The site on this target, a ketosteroid isomerase homolog from Nocardiaceae, mixes aromatic and aliphatic side chains with arginines and carboxylates across helix, strand and loop. A binder has to cover the nonpolar surface while leaving the neighboring charges either paired or in water. The starting design is a helical minibinder of 71 residues.

Target sequence: MGARRFPVVAVLVLAAASGCADEYAASPEPGRDEASIVDALNQWPRDFANKDVAAVCSLFAPDVVVIYPGTEDRNYDATCAQFQRVLTVPDRTFTYAAPEIAEVLVDGDLAAVRLVWPLTVTDASGTVLESVRESGVDVFRRQPDGSWKIHVSHAFPLTE

Starting binder sequence: SDEEVRREAREFLLEVYRRIRREHPEASPAEVARMMIKEMREVLKGKYAGHRAIWYEVLQEVVEEEERKRQ

In silico complex, binder last:
Amino acid sequence: MGARRFPVVAVLVLAAASGCADEYAASPEPGRDEASIVDALNQWPRDFANKDVAAVCSLFAPDVVVIYPGTEDRNYDATCAQFQRVLTVPDRTFTYAAPEIAEVLVDGDLAAVRLVWPLTVTDASGTVLESVRESGVDVFRRQPDGSWKIHVSHAFPLTE
Amino acid sequence: SDEEVRREAREFLLEVYRRIRREHPEASPAEVARMMIKEMREVLKGKYAGHRAIWYEVLQEVVEEEERKRQ
Repeated sequence: MGARRFPVVAVLVLAAASGCADEYAASPEPGRDEASIVDALNQWPRDFANKDVAAVCSLFAPDVVVIYPGTEDRNYDATCAQFQRVLTVPDRTFTYAAPEIAEVLVDGDLAAVRLVWPLTVTDASGTVLESVRESGVDVFRRQPDGSWKIHVSHAFPLTE
Repeated sequence: SDEEVRREAREFLLEVYRRIRREHPEASPAEVARMMIKEMREVLKGKYAGHRAIWYEVLQEVVEEEERKRQ
């Protein structure tokens, strides 16, 4: 029996009219929506590092529910208050690295993201006091202005 | 509630501070704080993980207040 090689026929995926699509804003392309969501998630740690409470809070929808073990579910005001508390702890800095995004699923005006947030706590000298990996799922909802915001966040710390 | 969490954190961290200070009467406040954080980390792996910021706030308060009592 000889080795069989399947003929490789280049399947041309016609991106026909893609040049014309530039004139029609708002395209129903999941890849553009995925990129917007990933960009928002990657920006959030930078906003956090800048202690920009307004920007940090703005990733979350006004009707968000944030769920974390051992805590009562937080609405928007409670979530934003928690971020402000974290950002103002004396002599300690909480730092999020860029999220490790495992999966982004987009369907219409809803998306789900499975990810891990690396968190460190340092003292004033820069000594790392803790390193915690927070795993979870963020459900995003497209807003009336076209932006993507977190509608539900369910997260937990990974134990090691 | 935040108030209940703070009360529980203070109770734990005061006990830890007093034990560490008995064992290390000459340690600097920063050294004591680092030793306290090592024990606090184990608590923060459990049900208090969502209250990490409160626990760090209370730790700072305990160290400052108790060190002031020493001098």

All structures here are predicted, and every outcome is computed from their interfaces rather than measured. Each variant is made from the running best and compared with it. Substitutions are always in the binder, and the contact partners named for them are always in the target.

## Variant 1: positions 37 and 56

Arginine goes in place of Ile37, which rests against target Leu129, and alanine in place of Tyr56, which lies against Arg92, Phe94 and Val121 and hydrogen-bonds to Glu130. The variant ranks far worse than the start. It has no reliable placement on the target. Losing the well-connected ring is a plausible cause, though a charge beside Leu129 could also hurt.

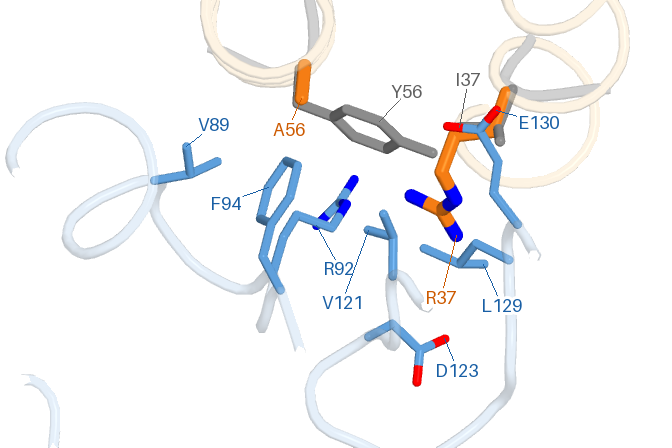
Alanine 56 and arginine 37 overlaid on the earlier pose near target Phe94 and Leu129, with old side chains gray, new ones orange and target residues blue. The close-ups each come from a single predicted structure, whose polar contacts are dashed; some don't hold up in repeat predictions, and the text doesn't count them.

## Variant 2: positions 41 and 53

Binder Arg41 hydrogen-bonds to the backbone of target Leu129 and touches Glu130, while Ala53 nestles against target Arg85 and Val86. With methionine in place of Arg41 and threonine in place of Ala53, predicted binding is greatly reduced. No convincing complex emerges. Methionine cannot supply that hydrogen bond, and branched threonine may crowd the target helix, but the effects cannot be separated.

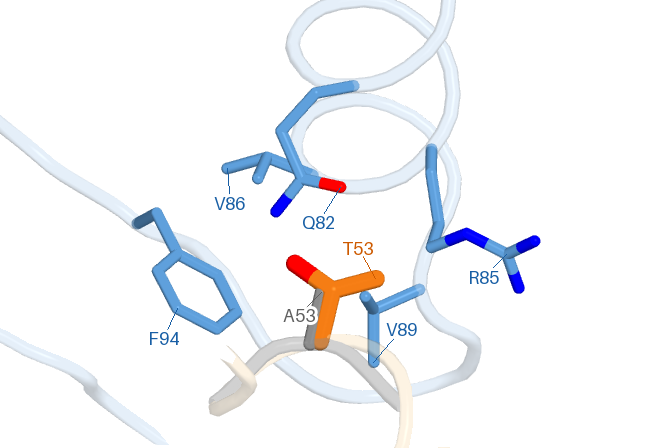
Threonine in place of Ala53, overlaid on the earlier pose beside target Arg85 and Val86.

## Variant 3: position 60

The only substitution is asparagine in place of Gln60, a third-helix residue that hydrogen-bonds to target Asp91. This ranks better and becomes the running best. Asn60 bonds instead to Arg92 and the backbone of Pro90, suggesting that an amide one methylene shorter fits this target loop more comfortably.

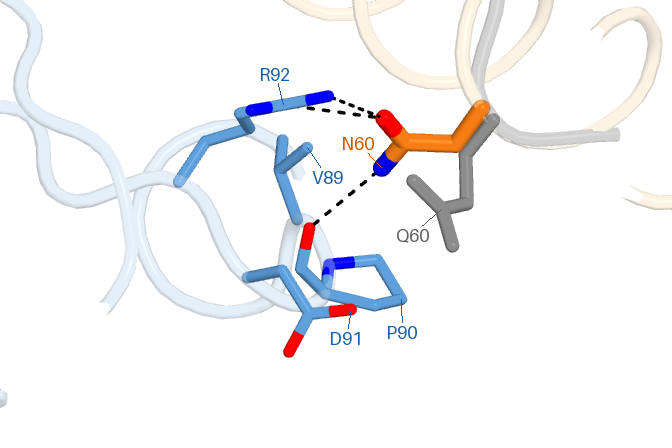
Asparagine in place of Gln60, with target Pro90, Asp91 and Arg92.

## Variant 4: position 63

Histidine stands in place of Val63, which sits on the third helix without a consistent target partner. Predicted binding is sharply reduced. Histidine finds no lasting partner either, so the contacts do not explain the loss; an effect on the binder's own packing is possible.

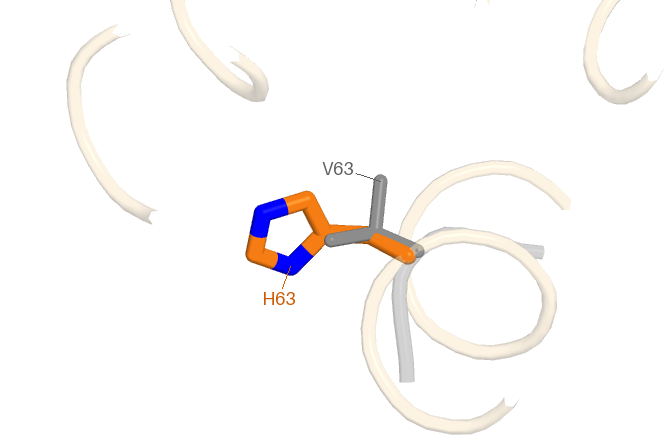
Histidine in place of Val63, with no target residue near enough to draw.

## Variant 5: positions 51 and 60

This variant has glutamine in place of His51, a loop residue against target Thr71, and aspartate in place of Asn60, the partner of Pro90 and Arg92. It ranks worse. Asp60 trades its hydrogen bonds for a salt bridge to Arg92. Binder Gln51 and Lys47 bond to the backbone of target Gly70, and binder Gly50 to that of Pro69, while binder Glu57 stops packing against Arg85. The new polar contacts apparently do not repay those given up.

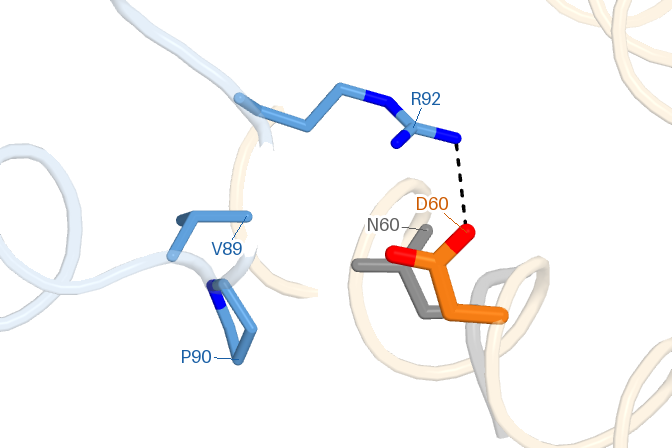
Aspartate in place of Asn60, with target Val89, Pro90 and Arg92.

## Variant 6: positions 52 and 54

Lysine comes in place of Arg52, which lies against target Phe94 and forms a salt bridge with Glu130, and tyrosine in place of Ile54, which touches Arg85. The result ranks far worse, and its position on the target is uncertain. Lysine keeps the charge but lacks the flat guanidinium group that may suit both ring and carboxylate. The bulkier tyrosine could also contribute.

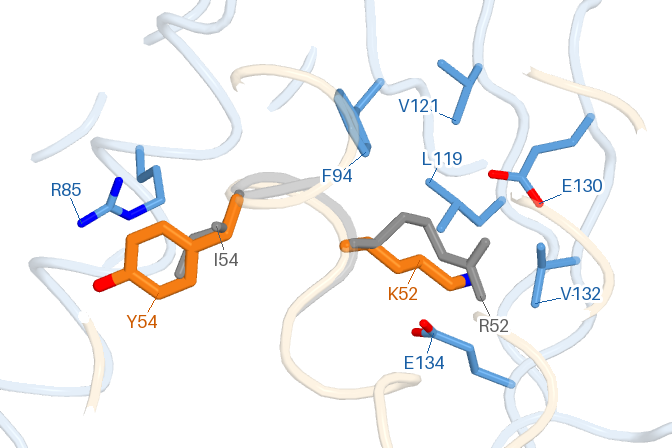
Lysine 52 and tyrosine 54, overlaid on the earlier pose near target Arg85, Phe94 and Glu130.

## Variant 7: positions 15 and 51

Arginine in place of Glu15, which has no regular target contact, accompanies tyrosine in place of His51, next to target Thr71. Predicted binding is improved, and both substitutions join Asn60 in the running best. Tyr51 still leans on Thr71, and Arg15 remains without a partner. The larger ring may cover Thr71 better, or the charge reversal may help indirectly.

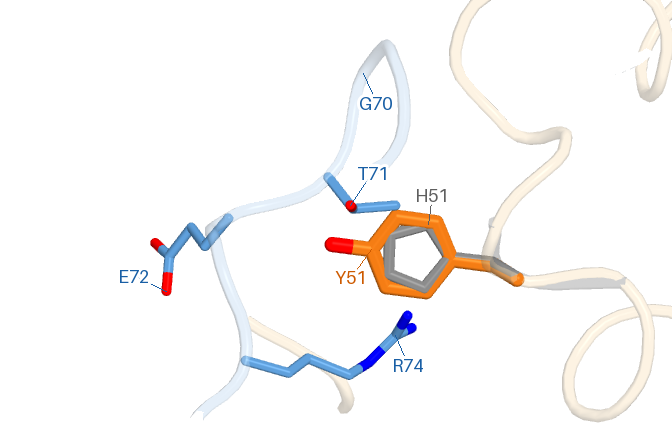
Tyrosine in place of His51, with target Gly70, Thr71 and Arg74.

## Variant 8: positions 51 and 60

Glutamine now goes in place of Tyr51, against target Thr71, with aspartate in place of Asn60, which bonds to Pro90 and Arg92. The pair ranks far worse. As in variant 5, the binder loop bonds to the backbone of target Pro69 and Gly70, and Asp60 pairs with Arg92. Binder Gly50 also loses its backbone hydrogen bond to Arg74. The steeper fall may partly reflect the stronger running best.

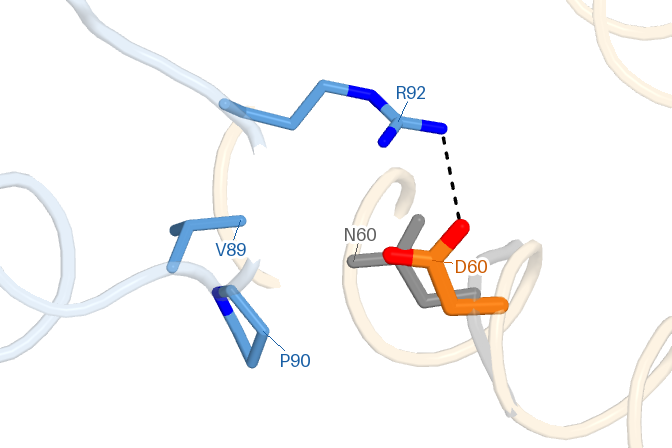
Aspartate in place of Asn60, beside target Pro90 and Arg92.

## Variant 9: positions 28 and 37

Threonine goes in place of Ser28, a loop residue with no stable target contact, and valine in place of Ile37, against target Leu129. The variant ranks better, so both are carried forward. Val37 keeps the Leu129 contact, and Thr28 gains none. Binder Arg34, however, acquires a salt bridge to Asp123 and a hydrogen bond to Ser125. The smaller valine may let the second helix settle closer, although Thr28 could also influence its position.

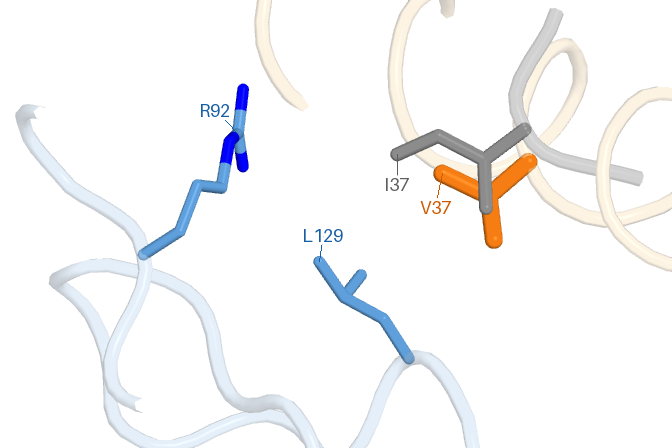
Valine in place of Ile37, with target Arg92 and Leu129.

## Variant 10: positions 2 and 34

Binder Asp2 pairs with target Arg85, and binder Arg34 engages Asp123, Ser125 and Thr127. Tryptophan in place of Asp2 and serine in place of Arg34 leave predicted binding greatly reduced. The complex is too uncertain to assign contacts. Each substitution removes the charge behind a salt bridge, so either could be responsible.

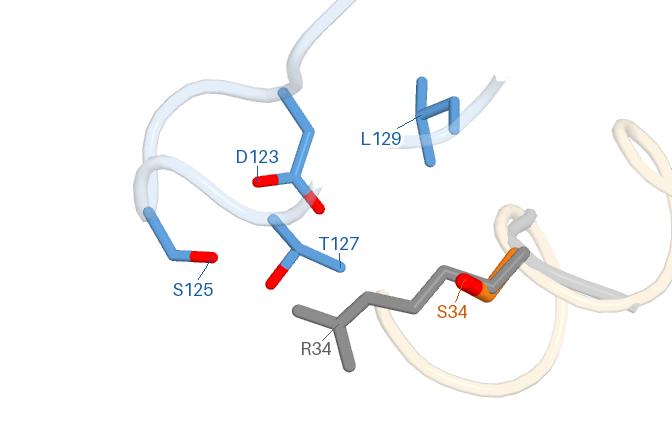
Serine in place of Arg34, overlaid on the earlier pose near target Asp123, Ser125 and Thr127.

## Variant 11: positions 42 and 60

Here glutamine is in place of Glu42, which lacks a steady target partner, and aspartate in place of Asn60, bonded to target Pro90 and Arg92. This ranks far worse. Gln42 gains no contact, and Asp60 again forms a salt bridge with Arg92. Aspartate is never tested alone, but its recurrence suggests a cost: its carboxylate cannot donate a hydrogen bond to the Pro90 carbonyl as an amide can.

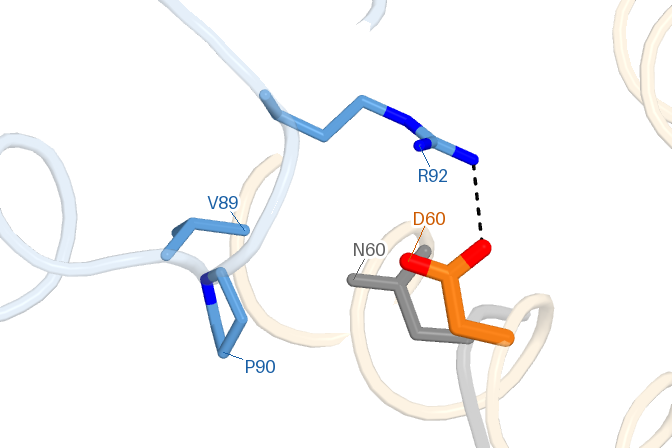
Aspartate in place of Asn60, near target Val89, Pro90 and Arg92.

## Variant 12: position 34

Glutamate in place of Arg34 reverses the charge facing target Asp123, Ser125 and Thr127. Predicted binding is much reduced, with no dependable binding geometry. This single substitution shows that the prediction is sensitive to position 34, probably because attraction to Asp123 turns into repulsion.

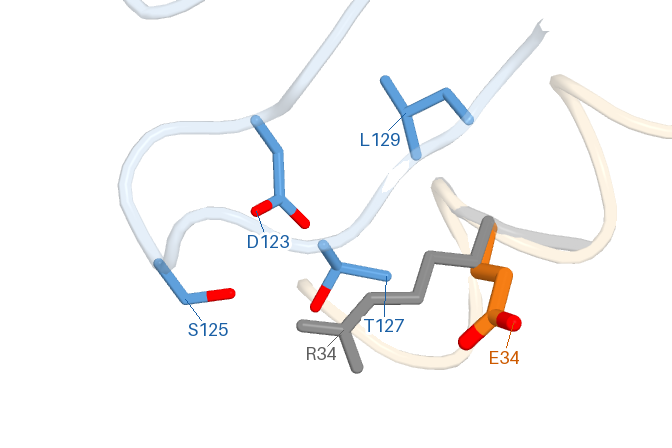
Glutamate in place of Arg34, overlaid on the earlier pose beside target Asp123 and Ser125.

## Variant 13: positions 50 and 54

Asparagine goes in place of Gly50, whose backbone bonds to target Arg74, and tyrosine in place of Ile54, against Arg85. The combination ranks worse. Asn50 touches Tyr68 and Thr71, with a backbone hydrogen bond now involving Gln82, while Tyr54 keeps the Arg85 contact and adds a hydrogen bond. These gains do not explain the decline; perhaps glycine permits a more favorable loop shape.

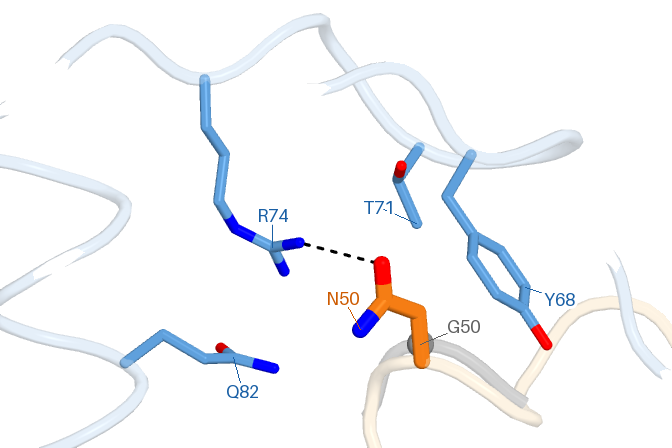
Asparagine in place of Gly50, with target Tyr68, Thr71, Arg74 and Gln82.

## Variant 14: positions 49 and 52

Binder Ala49 sits against target Tyr68 and Pro157, while binder Arg52 covers Phe94 and Val132 and pairs with Glu130. With glycine in place of Ala49 and glutamate in place of Arg52, the design ranks far worse. Its modelled placement is unreliable. A carboxylate facing Glu130 is probably repelled, and glycine removes a packing methyl group and may loosen the loop.

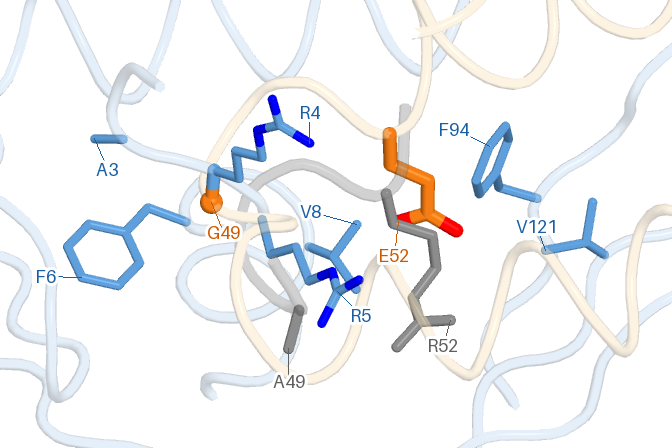
Glutamate 52 and glycine 49, with target residues including Arg4, Arg5, Phe6 and Phe94.

## Variant 15: positions 51 and 59

Arginine in place of Tyr51, against target Thr71, comes with phenylalanine in place of Leu59, which only grazes Arg92. Predicted binding is severely reduced, and no clear docking arrangement is found. The new positive charge may sit poorly near target Arg74, or the phenyl ring may crowd its surroundings.

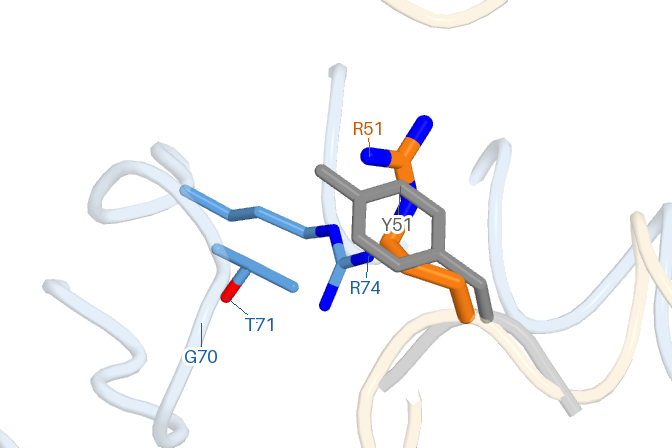
Arginine in place of Tyr51, overlaid on the earlier pose near target Thr71 and Arg74.

## Variant 16: position 56

Isoleucine alone goes in place of Tyr56, the ring that meets target Arg92, Phe94 and Val121 and bonds to Glu130. The variant ranks far worse and cannot be placed with confidence. Hydrophobicity by itself seems insufficient here. Tyrosine's reach, flat face or hydroxyl probably matters, which also fits the result with alanine in variant 1.

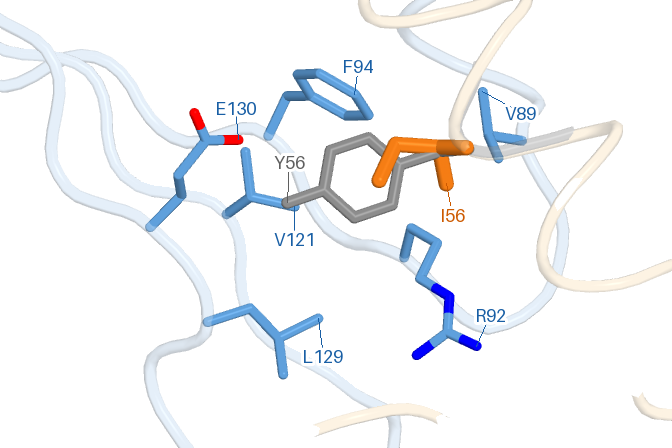
Isoleucine in place of Tyr56, overlaid on the earlier pose among target Arg92, Phe94, Val121 and Glu130.

## Variant 17: positions 49 and 51

The loop takes arginine in place of Ala49, against target Tyr68 and Pro157, and threonine in place of Tyr51, against Thr71. Predicted binding is greatly reduced. Arg49 merely brushes Gly70, and Thr51 moves to Gln82. Binder Gly50 exchanges its Arg74 bond for one to the Gly70 backbone, and binder Tyr48 bonds to Glu130. The loop appears to shift, possibly because arginine cannot fit where alanine does.

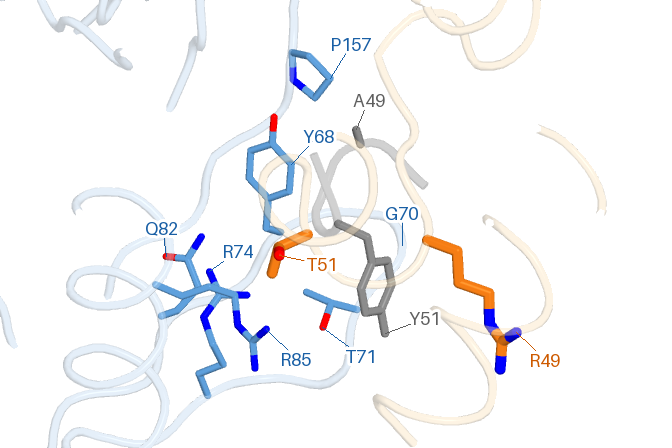
Threonine 51 and arginine 49, with target Tyr68, Gly70, Thr71 and Gln82.

## Variant 18: positions 47 and 51

Tyrosine stands in place of Lys47, which skims target Pro69 and Gly70, and glutamate in place of Tyr51, against Thr71. This variant ranks worse. Tyr47 makes only glancing contact with Tyr68, as does Glu51 with Thr71. Binder Tyr48 now lies against target Tyr68, Arg74 and Gln82, while binder Ala49 loses its packing and Gly50 its Arg74 bond. The rearranged loop seems a poorer fit, though neither substitution is isolated.

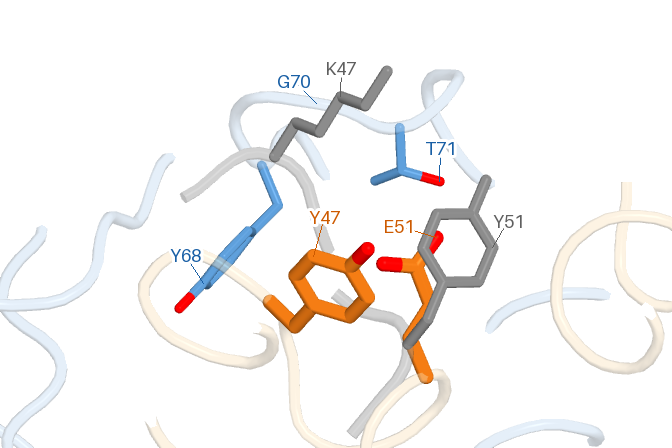
Glutamate 51 and tyrosine 47, with target Tyr68, Gly70 and Thr71.

## Variant 19: positions 54 and 56

Glutamine goes in place of Ile54, against target Arg85, and asparagine in place of Tyr56, which contacts Arg92, Phe94, Val121 and Glu130. Together they rank far worse, yielding no trustworthy complex. A short amide probably cannot fill the ring's space, in line with the other Tyr56 replacements, although Gln54 may add to the loss.

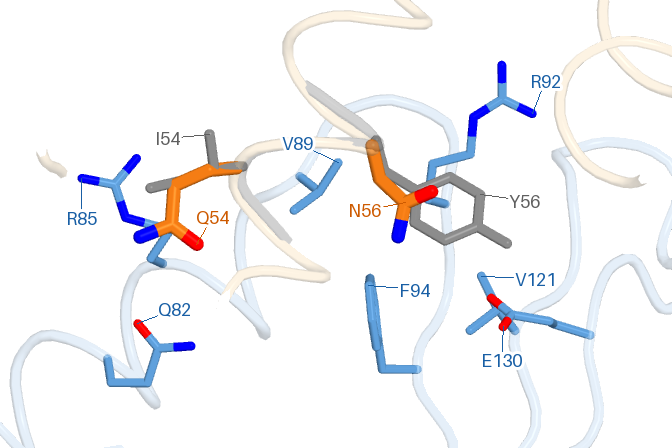
Glutamine 54 and asparagine 56, overlaid on the earlier pose near target Arg85, Phe94 and Glu130.

## The resulting design

The overall best is variant 9, which ranks far better than the start. It carries the substituted residues Arg15, Thr28, Val37, Tyr51 and Asn60.

Final binder sequence: SDEEVRREAREFLLRVYRRIRREHPEATPAEVARMMVKEMREVLKGKYAGYRAIWYEVLNEVVEEEERKRQ

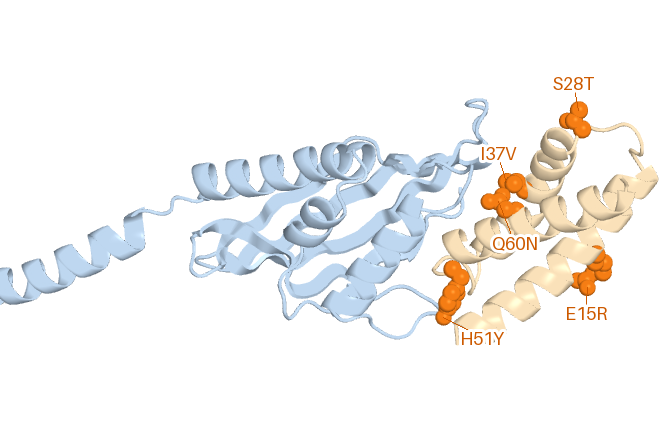
The final complex, with the target pale blue, the binder pale orange and side chains that differ from the start as orange spheres.

## What the predictions favor

The binder's third helix carries much of the modelled interface. The predictions favor tyrosine at 56, covering target Phe94 and Val121 while bonding to Glu130, and a short neutral amide at 60 for target Pro90 and Arg92. Single substitutions support both choices. Paired substitutions suggest, less firmly, keeping arginine at 52, a small residue at 53 and isoleucine at 54. Binder Asp2 and Glu57 supply negative charge to target Arg85.

On the second helix, the favored arrangement has arginine at 34 facing target Asp123, a compact aliphatic residue at 37 against Leu129, and arginine at 41 reaching that leucine's backbone. In the following loop, small Ala49 and Gly50 and aromatic Tyr51 meet target Tyr68, Arg74 and Thr71, respectively.

The predictions disfavor replacing Tyr56 with smaller side chains, reversing the charge at 34, and histidine at 63, despite that position's lack of steady target contact. Acids at 52 and 60 are also suspect, although tested only alongside other substitutions. A new salt bridge or hydrogen bond is a poor guide by itself, since every variant that gains one by displacing the loop's contacts or the bond to target Pro90 ranks worse.